The binder covered a largely helical surface of a non-specific serine/threonine protein kinase from Adineta steineri. A short helix near the target's N terminus and a longer helix presented hydrophobic side chains bordered by lysines, with a tryptophan-bearing loop nearby. All structures and effects on binding described here came from computation, not experiment.

Target sequence: MLDVQGFILSKPVGQVLKKMHFCKKKYVIQILKQLVIGHKLGLVHRDVRPHNVIIFNDENIYLIDWNSSTHHGFNGRYEGAFATASTTVLEEYESTRGKEVSAYYADDHVSIIYMILILKCAKDEQAALKQYAHASSADQLIVERREILQKRFPKTIIDHIHEIERERANLVNMDDLYNRCEKIIGECINII

Starting sequence of the 92-residue minibinder: MSETERKILEIVADFLEQNGYDVERKDNGNYYLKFKDGDKTVYILAVDEELIGVLTRSEKGIQVPMLPVELESDNTLKVKNGDKTYILKKSS

In silico complex, binder last:
Amino acid sequence: MLDVQGFILSKPVGQVLKKMHFCKKKYVIQILKQLVIGHKLGLVHRDVRPHNVIIFNDENIYLIDWNSSTHHGFNGRYEGAFATASTTVLEEYESTRGKEVSAYYADDHVSIIYMILILKCAKDEQAALKQYAHASSADQLIVERREILQKRFPKTIIDHIHEIERERANLVNMDDLYNRCEKIIGECINII
Amino acid sequence: MSETERKILEIVADFLEQNGYDVERKDNGNYYLKFKDGDKTVYILAVDEELIGVLTRSEKGIQVPMLPVELESDNTLKVKNGDKTYILKKSS
Repeated sequence: MLDVQGFILSKPVGQVLKKMHFCKKKYVIQILKQLVIGHKLGLVHRDVRPHNVIIFNDENIYLIDWNSSTHHGFNGRYEGAFATASTTVLEEYESTRGKEVSAYYADDHVSIIYMILILKCAKDEQAALKQYAHASSADQLIVERREILQKRFPKTIIDHIHEIERERANLVNMDDLYNRCEKIIGECINII
Repeated sequence: MSETERKILEIVADFLEQNGYDVERKDNGNYYLKFKDGDKTVYILAVDEELIGVLTRSEKGIQVPMLPVELESDNTLKVKNGDKTYILKKSS
């Protein structure tokens, strides 16, 4: 008799994903596919950041810690990532003291993009962003992240992020979201 | 959802039912399977024609593994989980 628990319910054990993994599309694409699973079930992760991505046997990627997740269209207390949060999420956080923050599928995709871009920044820049995120200083994080990213990355990538954020509530087609983010991710990965 | 993806999920549902699970077939705009395994609620859906997603919800949180699959025929599905391979056969 086949063991259904061993078939379906085995828990992966792995290592936290490192910068070198984010230089390879094959790993980042698996994160996108993990989002598809949650999103198709109506969930928004809200906590997409390097610490929540693990790799097993240099092959299989798992997005972990969905504890901050909520349903698409939720508006309420924010308990998700700061450093990789979309600018729109951070703006809502600041204006409502974190109490009325909306969650949309596209927010997770923007977080993947910021995760890649931040990991390509200098270590002192990464440390500064972590410090603002630790202090929950959304206004400071918005300003400093914008300045760092505009200095280091093409305007076209920044514009693509803005386009996604402007449309975030209406981006509900999973294929459209996947394809737009895969294209931007491909561009981000190729930046030296 | 493609015909291949639907066939994959029906083989998985049949396998689970043959192993004593009460499998709900749900559609929230995306077709998925739902069943309970003890204190866990399990959701299974196709990511594409080569991959299924498994979401498990319990008091300990949510886990979302992905399992590579290969449809061998209309009644036979190969599923990989880590180093193990499972052959699921539809009973009818």

The first step was Asn19Lys/Tyr21Leu/Asp48Val. Binder Asn19 and Tyr21 had rested against target Val4, while Asp48 had formed a salt bridge with target Lys33. The variant was predicted to bind far less strongly than the starting design, which remained the baseline, the best design so far. No reliable bound arrangement emerged, so the new contacts were unknown. Removing the charge partner of target Lys33 was one plausible cause.

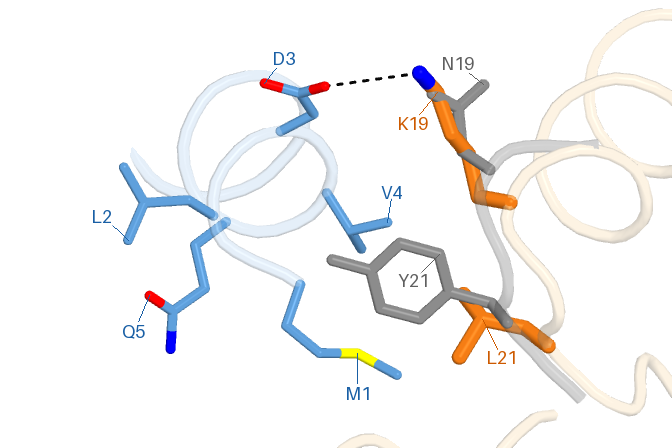
Asn19Lys and Tyr21Leu near target Val4, with old side chains gray, new ones orange and target residues blue. In every panel, a dashed line is a polar contact in that particular model; the text goes by what most predictions agree on, which may be fewer bonds.

Next came Tyr21Leu/Leu88Glu, at binder positions that had touched target Val4 and Phe7, respectively. The computed interface was about equal to that of the baseline, which was kept. Leu21 only grazed target Val4, and Glu88 made no lasting contact. Binder Leu67 now reached target Phe7, perhaps compensating.

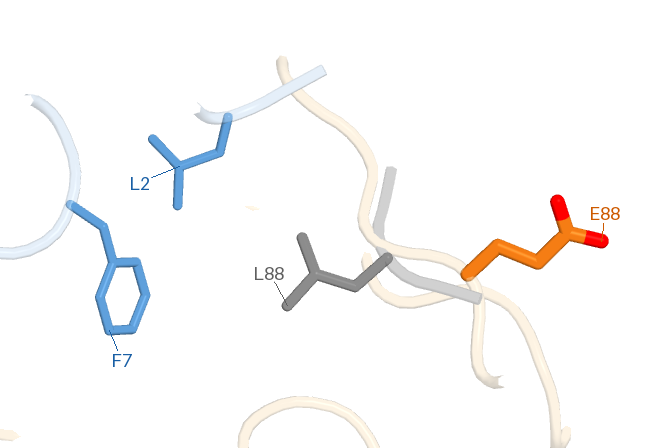
Leu88Glu beside target Leu2 and Phe7.

Leu51Phe/Gln63Glu changed a leucine lying against target Lys33 and a glutamine that scarcely reached target Lys11. Predicted binding was better than that of the baseline, and both edits were carried forward. Phe51 kept the leucine's contact, Glu63 formed a salt bridge with target Lys11, and binder Asp83 gained a hydrogen bond to target Asn57. The new charge pair was a likely contributor, although it was not tested alone.

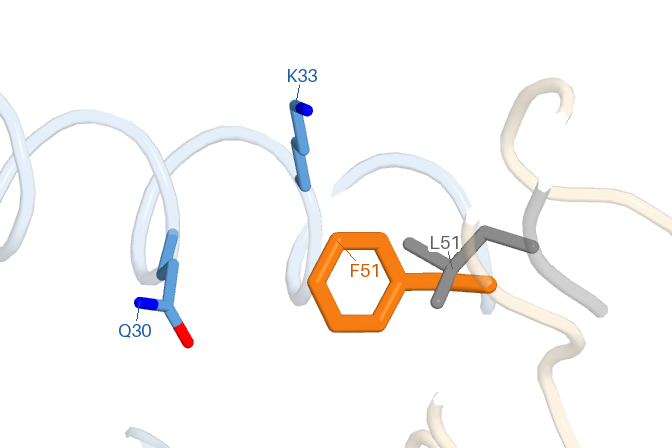
Leu51Phe beside target Gln30 and Lys33.

Val42Lys/Val47Thr altered the binder's third strand, where Val42 had brushed target Ile8 and Val47 had nestled against target Lys33, Val36 and Ile37. The modelled complex seemed far more loosely bound, and the edits were dropped. Lys42 hydrogen-bonded to the backbone of target Ile8, but Thr47 lost target Val36. Threonine resembles valine in shape, so the cost of burying its hydroxyl, or the new lysine's charge, may have been responsible.

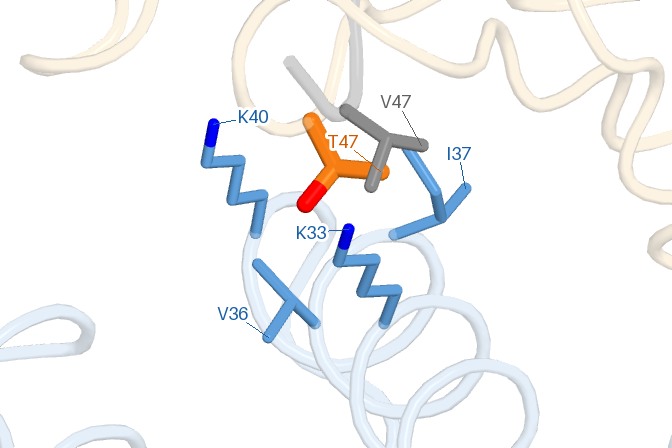
Val47Thr among target Lys33, Val36, Ile37 and Lys40.

In Leu16Asn/Tyr32Asn/Arg57Leu, the tyrosine had leaned on target Leu41, while the leucine had skimmed target Val4 and Ile8 and the arginine target Leu43. Grafting these edits onto the baseline loosened its predicted grip, so they were discarded. None of the new residues held a steady contact, and the binder shifted, separating its Phe15 from target Val4 and its Leu45 from target Leu41. The replaced side chains may have helped position their neighbours.

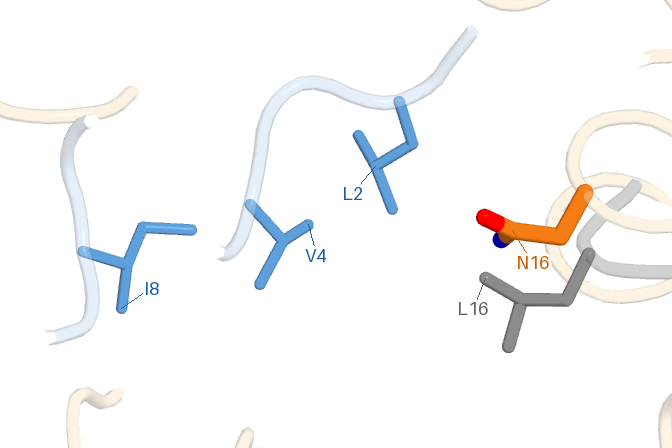
Leu16Asn near target Leu2, Val4 and Ile8.

The next step was Phe35Trp/Ile62Val/Asp83Asn. Phe35 had touched target Ile8, Ile62 target Leu43 and Trp66, and Asp83 target Phe56 and Asn57. The variant was expected to bind less strongly, and the baseline stood. Trp35 preserved its contact, but Val62 lost target Leu43, and Asn83 lost target Phe56 while keeping its hydrogen bond. Small losses of packing probably added up.

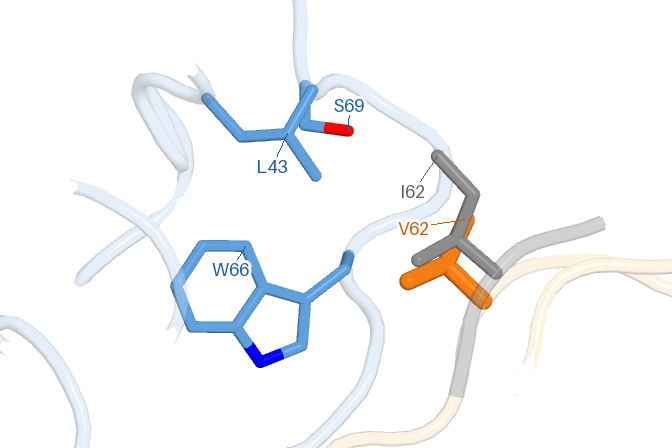
Ile62Val beside target Leu43, Trp66 and Ser69.

Asp37Glu/Pro65Leu/Met66Ala followed. Asp37 had made only glancing contact with target Gln5 and Leu9, as had Pro65 with target Pro12 and Ile37, whereas Met66 had lain along target Gln30, Lys33, Gln34 and Ile37. The computed interface was better, and this variant became the baseline. Glu37 hydrogen-bonded to target Gln5 and met target Leu9, Leu65 reached target Tyr62, and binder Leu67 settled against target Ile8. Ala66 touched little, so the longer reach at positions 37 and 65 may have outweighed the methionine's lost contacts.

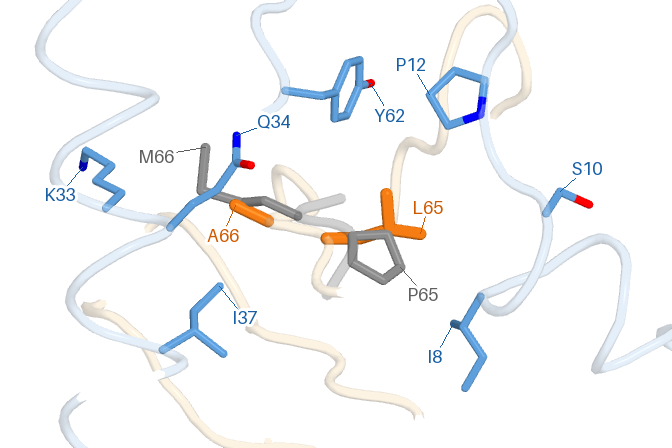
Met66Ala and Pro65Leu near target Pro12, Gln34, Ile37 and Tyr62.

Lys40Tyr/Lys60Asp replaced two binder lysines that had hardly touched target Gln5 and Asn67, respectively. Predicted binding was on par with the baseline, and the pair was not adopted. Tyr40 took over from binder Val42 against target Leu9, while Asp60 stayed peripheral. The step apparently traded one contact for another.

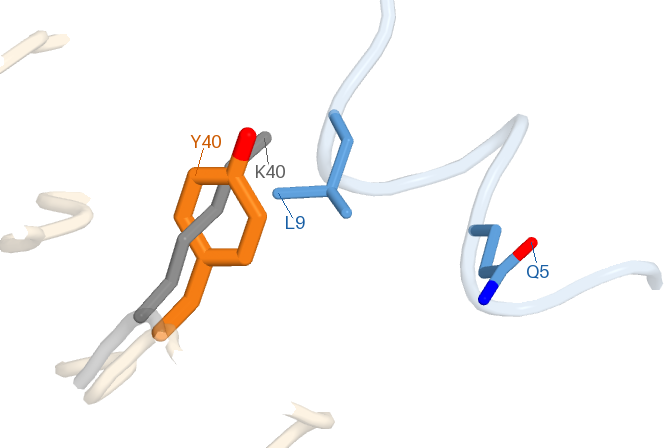
Binder edit Lys40Tyr beside target Gln5 and Leu9.

Phe51Leu/Leu65Pro/Tyr86Phe combined two reversions with the removal of a hydroxyl. Phe51 had touched target Lys33 and Leu65 target Tyr62, while Tyr86 had lain against target Gly6 and Phe7, hydrogen-bonding to the glycine's backbone. The modelled complex seemed more loosely bound, leaving the baseline in place. Leu51 kept its contact, but Pro65 scarcely reached the target and Phe86 could not make the hydrogen bond. Either loss could have explained the decline.

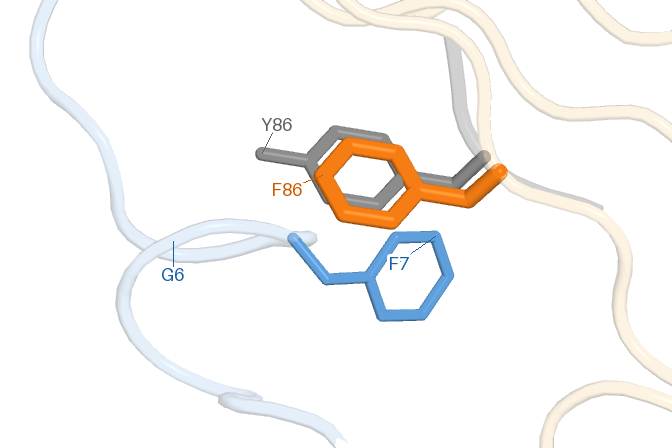
Tyr86Phe beside target Gly6 and Phe7.

Leu55Asn/Leu65Phe changed leucines that had rested on target Leu41 and Tyr62, respectively. Adding these edits weakened the baseline's predicted grip, and neither was retained. Asn55 stayed against target Leu41, while Phe65 lay along target residues Ile8 to Pro12. Binder Ala46 lost its backbone hydrogen bond to target Lys40. An amide probably suited the leucine surface poorly, and the large ring may have disturbed the fit.

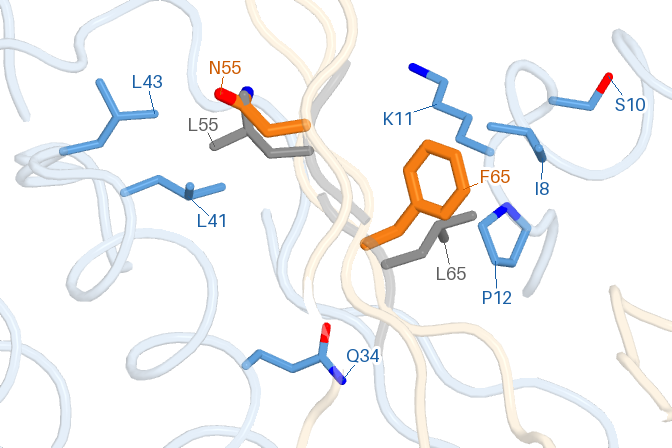
Leu65Phe and Leu55Asn near target Ile8, Lys11, Pro12 and Leu41.

Phe51Leu/Lys60Asp paired two earlier edits, one at a residue touching target Lys33 and the other at a residue just brushing target Asn67. Predicted binding was better than that of the baseline, and both were carried forward. Leu51 and Asp60 made the same contacts as their predecessors, and binder Tyr86 lost some packing against target Gly6. The contacts did not explain the gain.

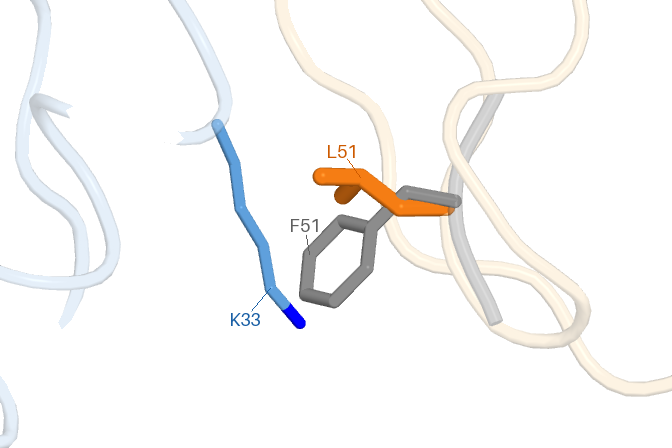
Phe51Leu beside target Lys33.

Before Asn28Gly/Asp48Asn/Leu67Met, Asn28 had hydrogen-bonded to the backbone of target Lys40, Asp48 had paired with target Lys33, and Leu67 had touched target Ile8. With these edits the modelled complex seemed less tightly bound, so the baseline was kept. Met67 added a contact with target Phe7, but Gly28 lost the hydrogen bond and neutral Asn48 the salt bridge. The extra packing apparently could not repay two polar interactions.

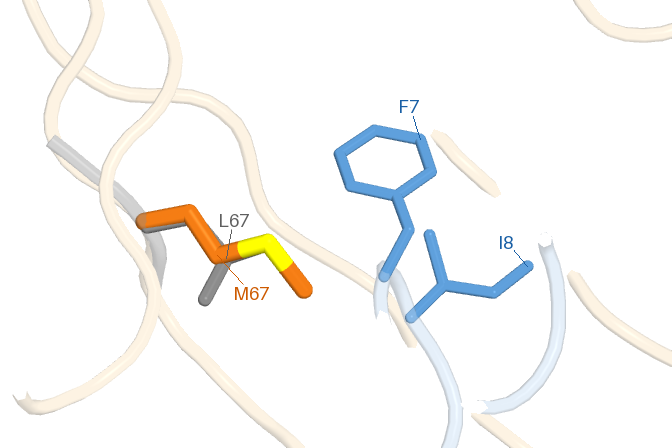
Leu67Met beside target Phe7 and Ile8.

Val47Gln/Val64Phe enlarged two valines, the first seated against target Lys33, Val36 and Ile37, the second against target Ile37 and Trp66. The variant was predicted to bind far less strongly and was set aside. Gln47 hydrogen-bonded to target Lys40 and Phe64 reached target Gln34, but the backbone bond from binder Ala46 to target Lys40 disappeared. Bulkier residues around target Ile37 may have pushed the binder's strand out of position.

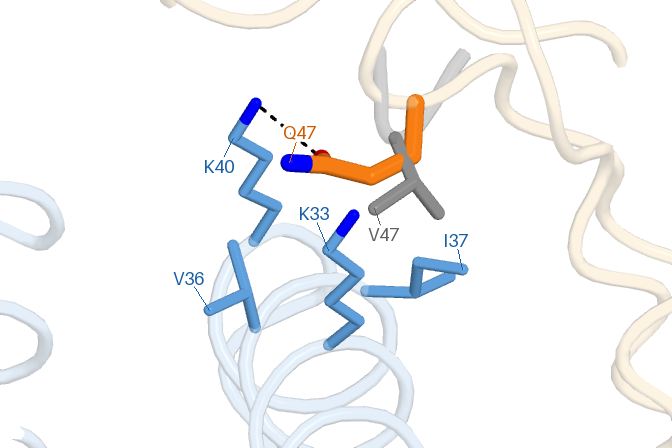
Val47Gln among target Lys33, Val36, Ile37 and Lys40.

Asp48Arg/Ile62Leu reversed the charge facing target Lys33 and reshaped a side chain touching target Trp66. The computed interface was far worse than that of the baseline, which stayed. Leu62 kept its contact, but Arg48 turned to target Asp175 and Tyr178, and binder Glu50 paired with target Lys33 instead. These substitute interactions seemed a poor exchange, since every variant lacking Asp48 had fared worse, though always with other edits present.

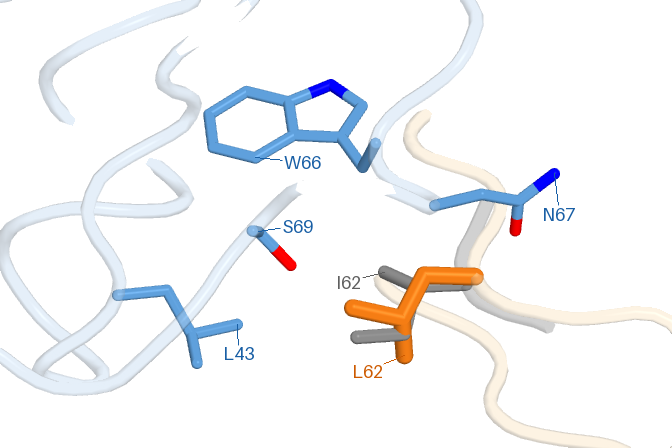
Ile62Leu near target Leu43, Trp66 and Asn67.

In Phe15Tyr/Leu45Asp/Asn81Arg, Phe15 had contacted target Val4 and Phe7, Leu45 had covered target Lys40 and Leu41, and Asn81 had hydrogen-bonded to the backbone of target Phe7 and Ser10. Predicted binding fell far below the baseline, and the edits were rejected. Tyr15 and Arg81 preserved the old contacts, whereas Asp45 left both its partners for target Ile37. A carboxylate on this hydrophobic surface was the likeliest liability.

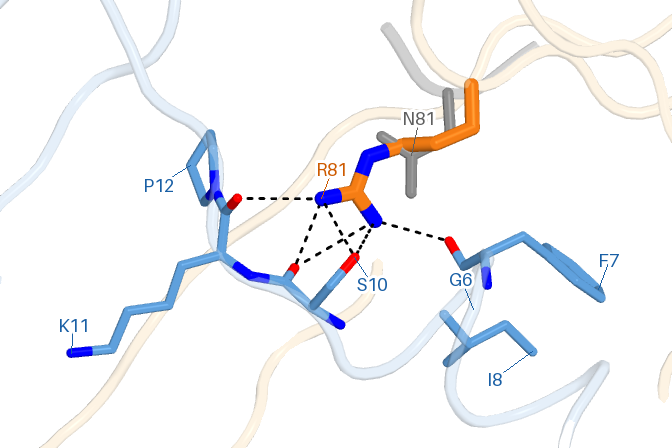
Asn81Arg near target Phe7, Ser10 and Lys11.

Tyr21Phe/Val64Leu changed the tyrosine beside target Val4 and the valine against target Ile37 and Trp66. The variant was expected to bind less strongly and was not kept. Both new residues retained those contacts, and Leu64 added target Gln34. No lost contact accounted for the result, but together with the earlier Val64Phe variant it suggested limited room at position 64.

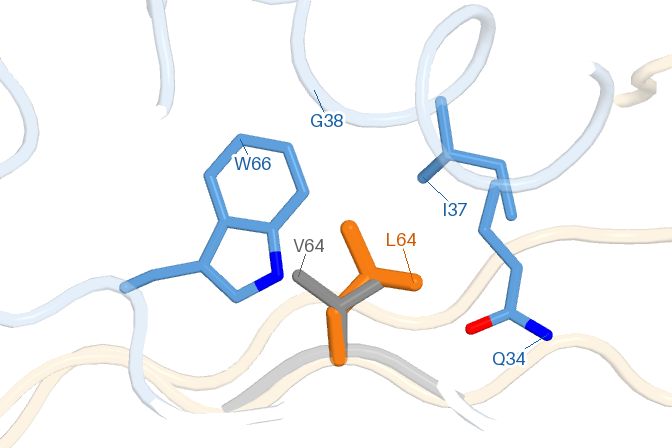
Val64Leu among target Gln34, Ile37, Gly38 and Trp66.

The best design carried Asp37Glu/Lys60Asp/Gln63Glu/Pro65Leu/Met66Ala, with position 51 back at leucine. It was predicted to bind far better than the starting design, through a confidently modelled interface.

Final sequence: MSETERKILEIVADFLEQNGYDVERKDNGNYYLKFKEGDKTVYILAVDEELIGVLTRSEDGIEVLALPVELESDNTLKVKNGDKTYILKKSS

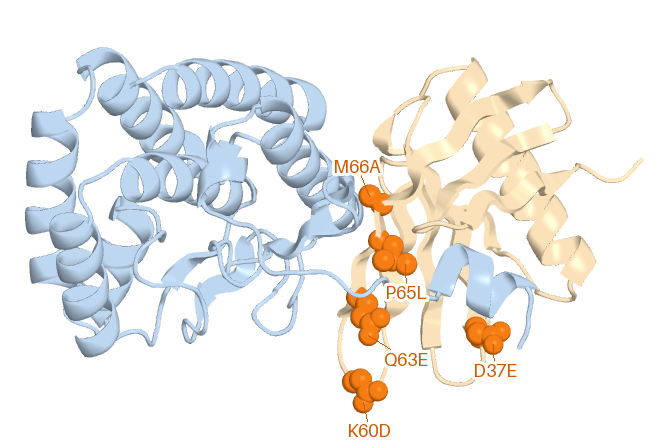
The final complex, with the target pale blue, the binder pale orange and side chains that differ from the start as orange spheres.

The predictions favored a binder that laid hydrophobic side chains over both target helices and met target Lys33 and Lys11 with acids, here Asp48 and Glu63. Because edits always came in groups, the preferences at single positions remained inferences. Compact valines at binder positions 47 and 64 suited target Ile37, while binder Tyr32, Leu45 and Leu55 covered target Leu41 and binder Ile62 met target Trp66. At the N-terminal helix, binder Phe15 supplied aromatic packing, and Asn81 and Tyr86 hydrogen-bonded to the target's backbone. Designs with leucine at position 65 fared better than those with proline or phenylalanine.

The predictions argued against removing the acid at binder position 48, placing polar residues at 45, 47 or 55, and enlarging the side chain at 64. They favored a close, chemically matched fit over extra contacts that disturbed existing ones.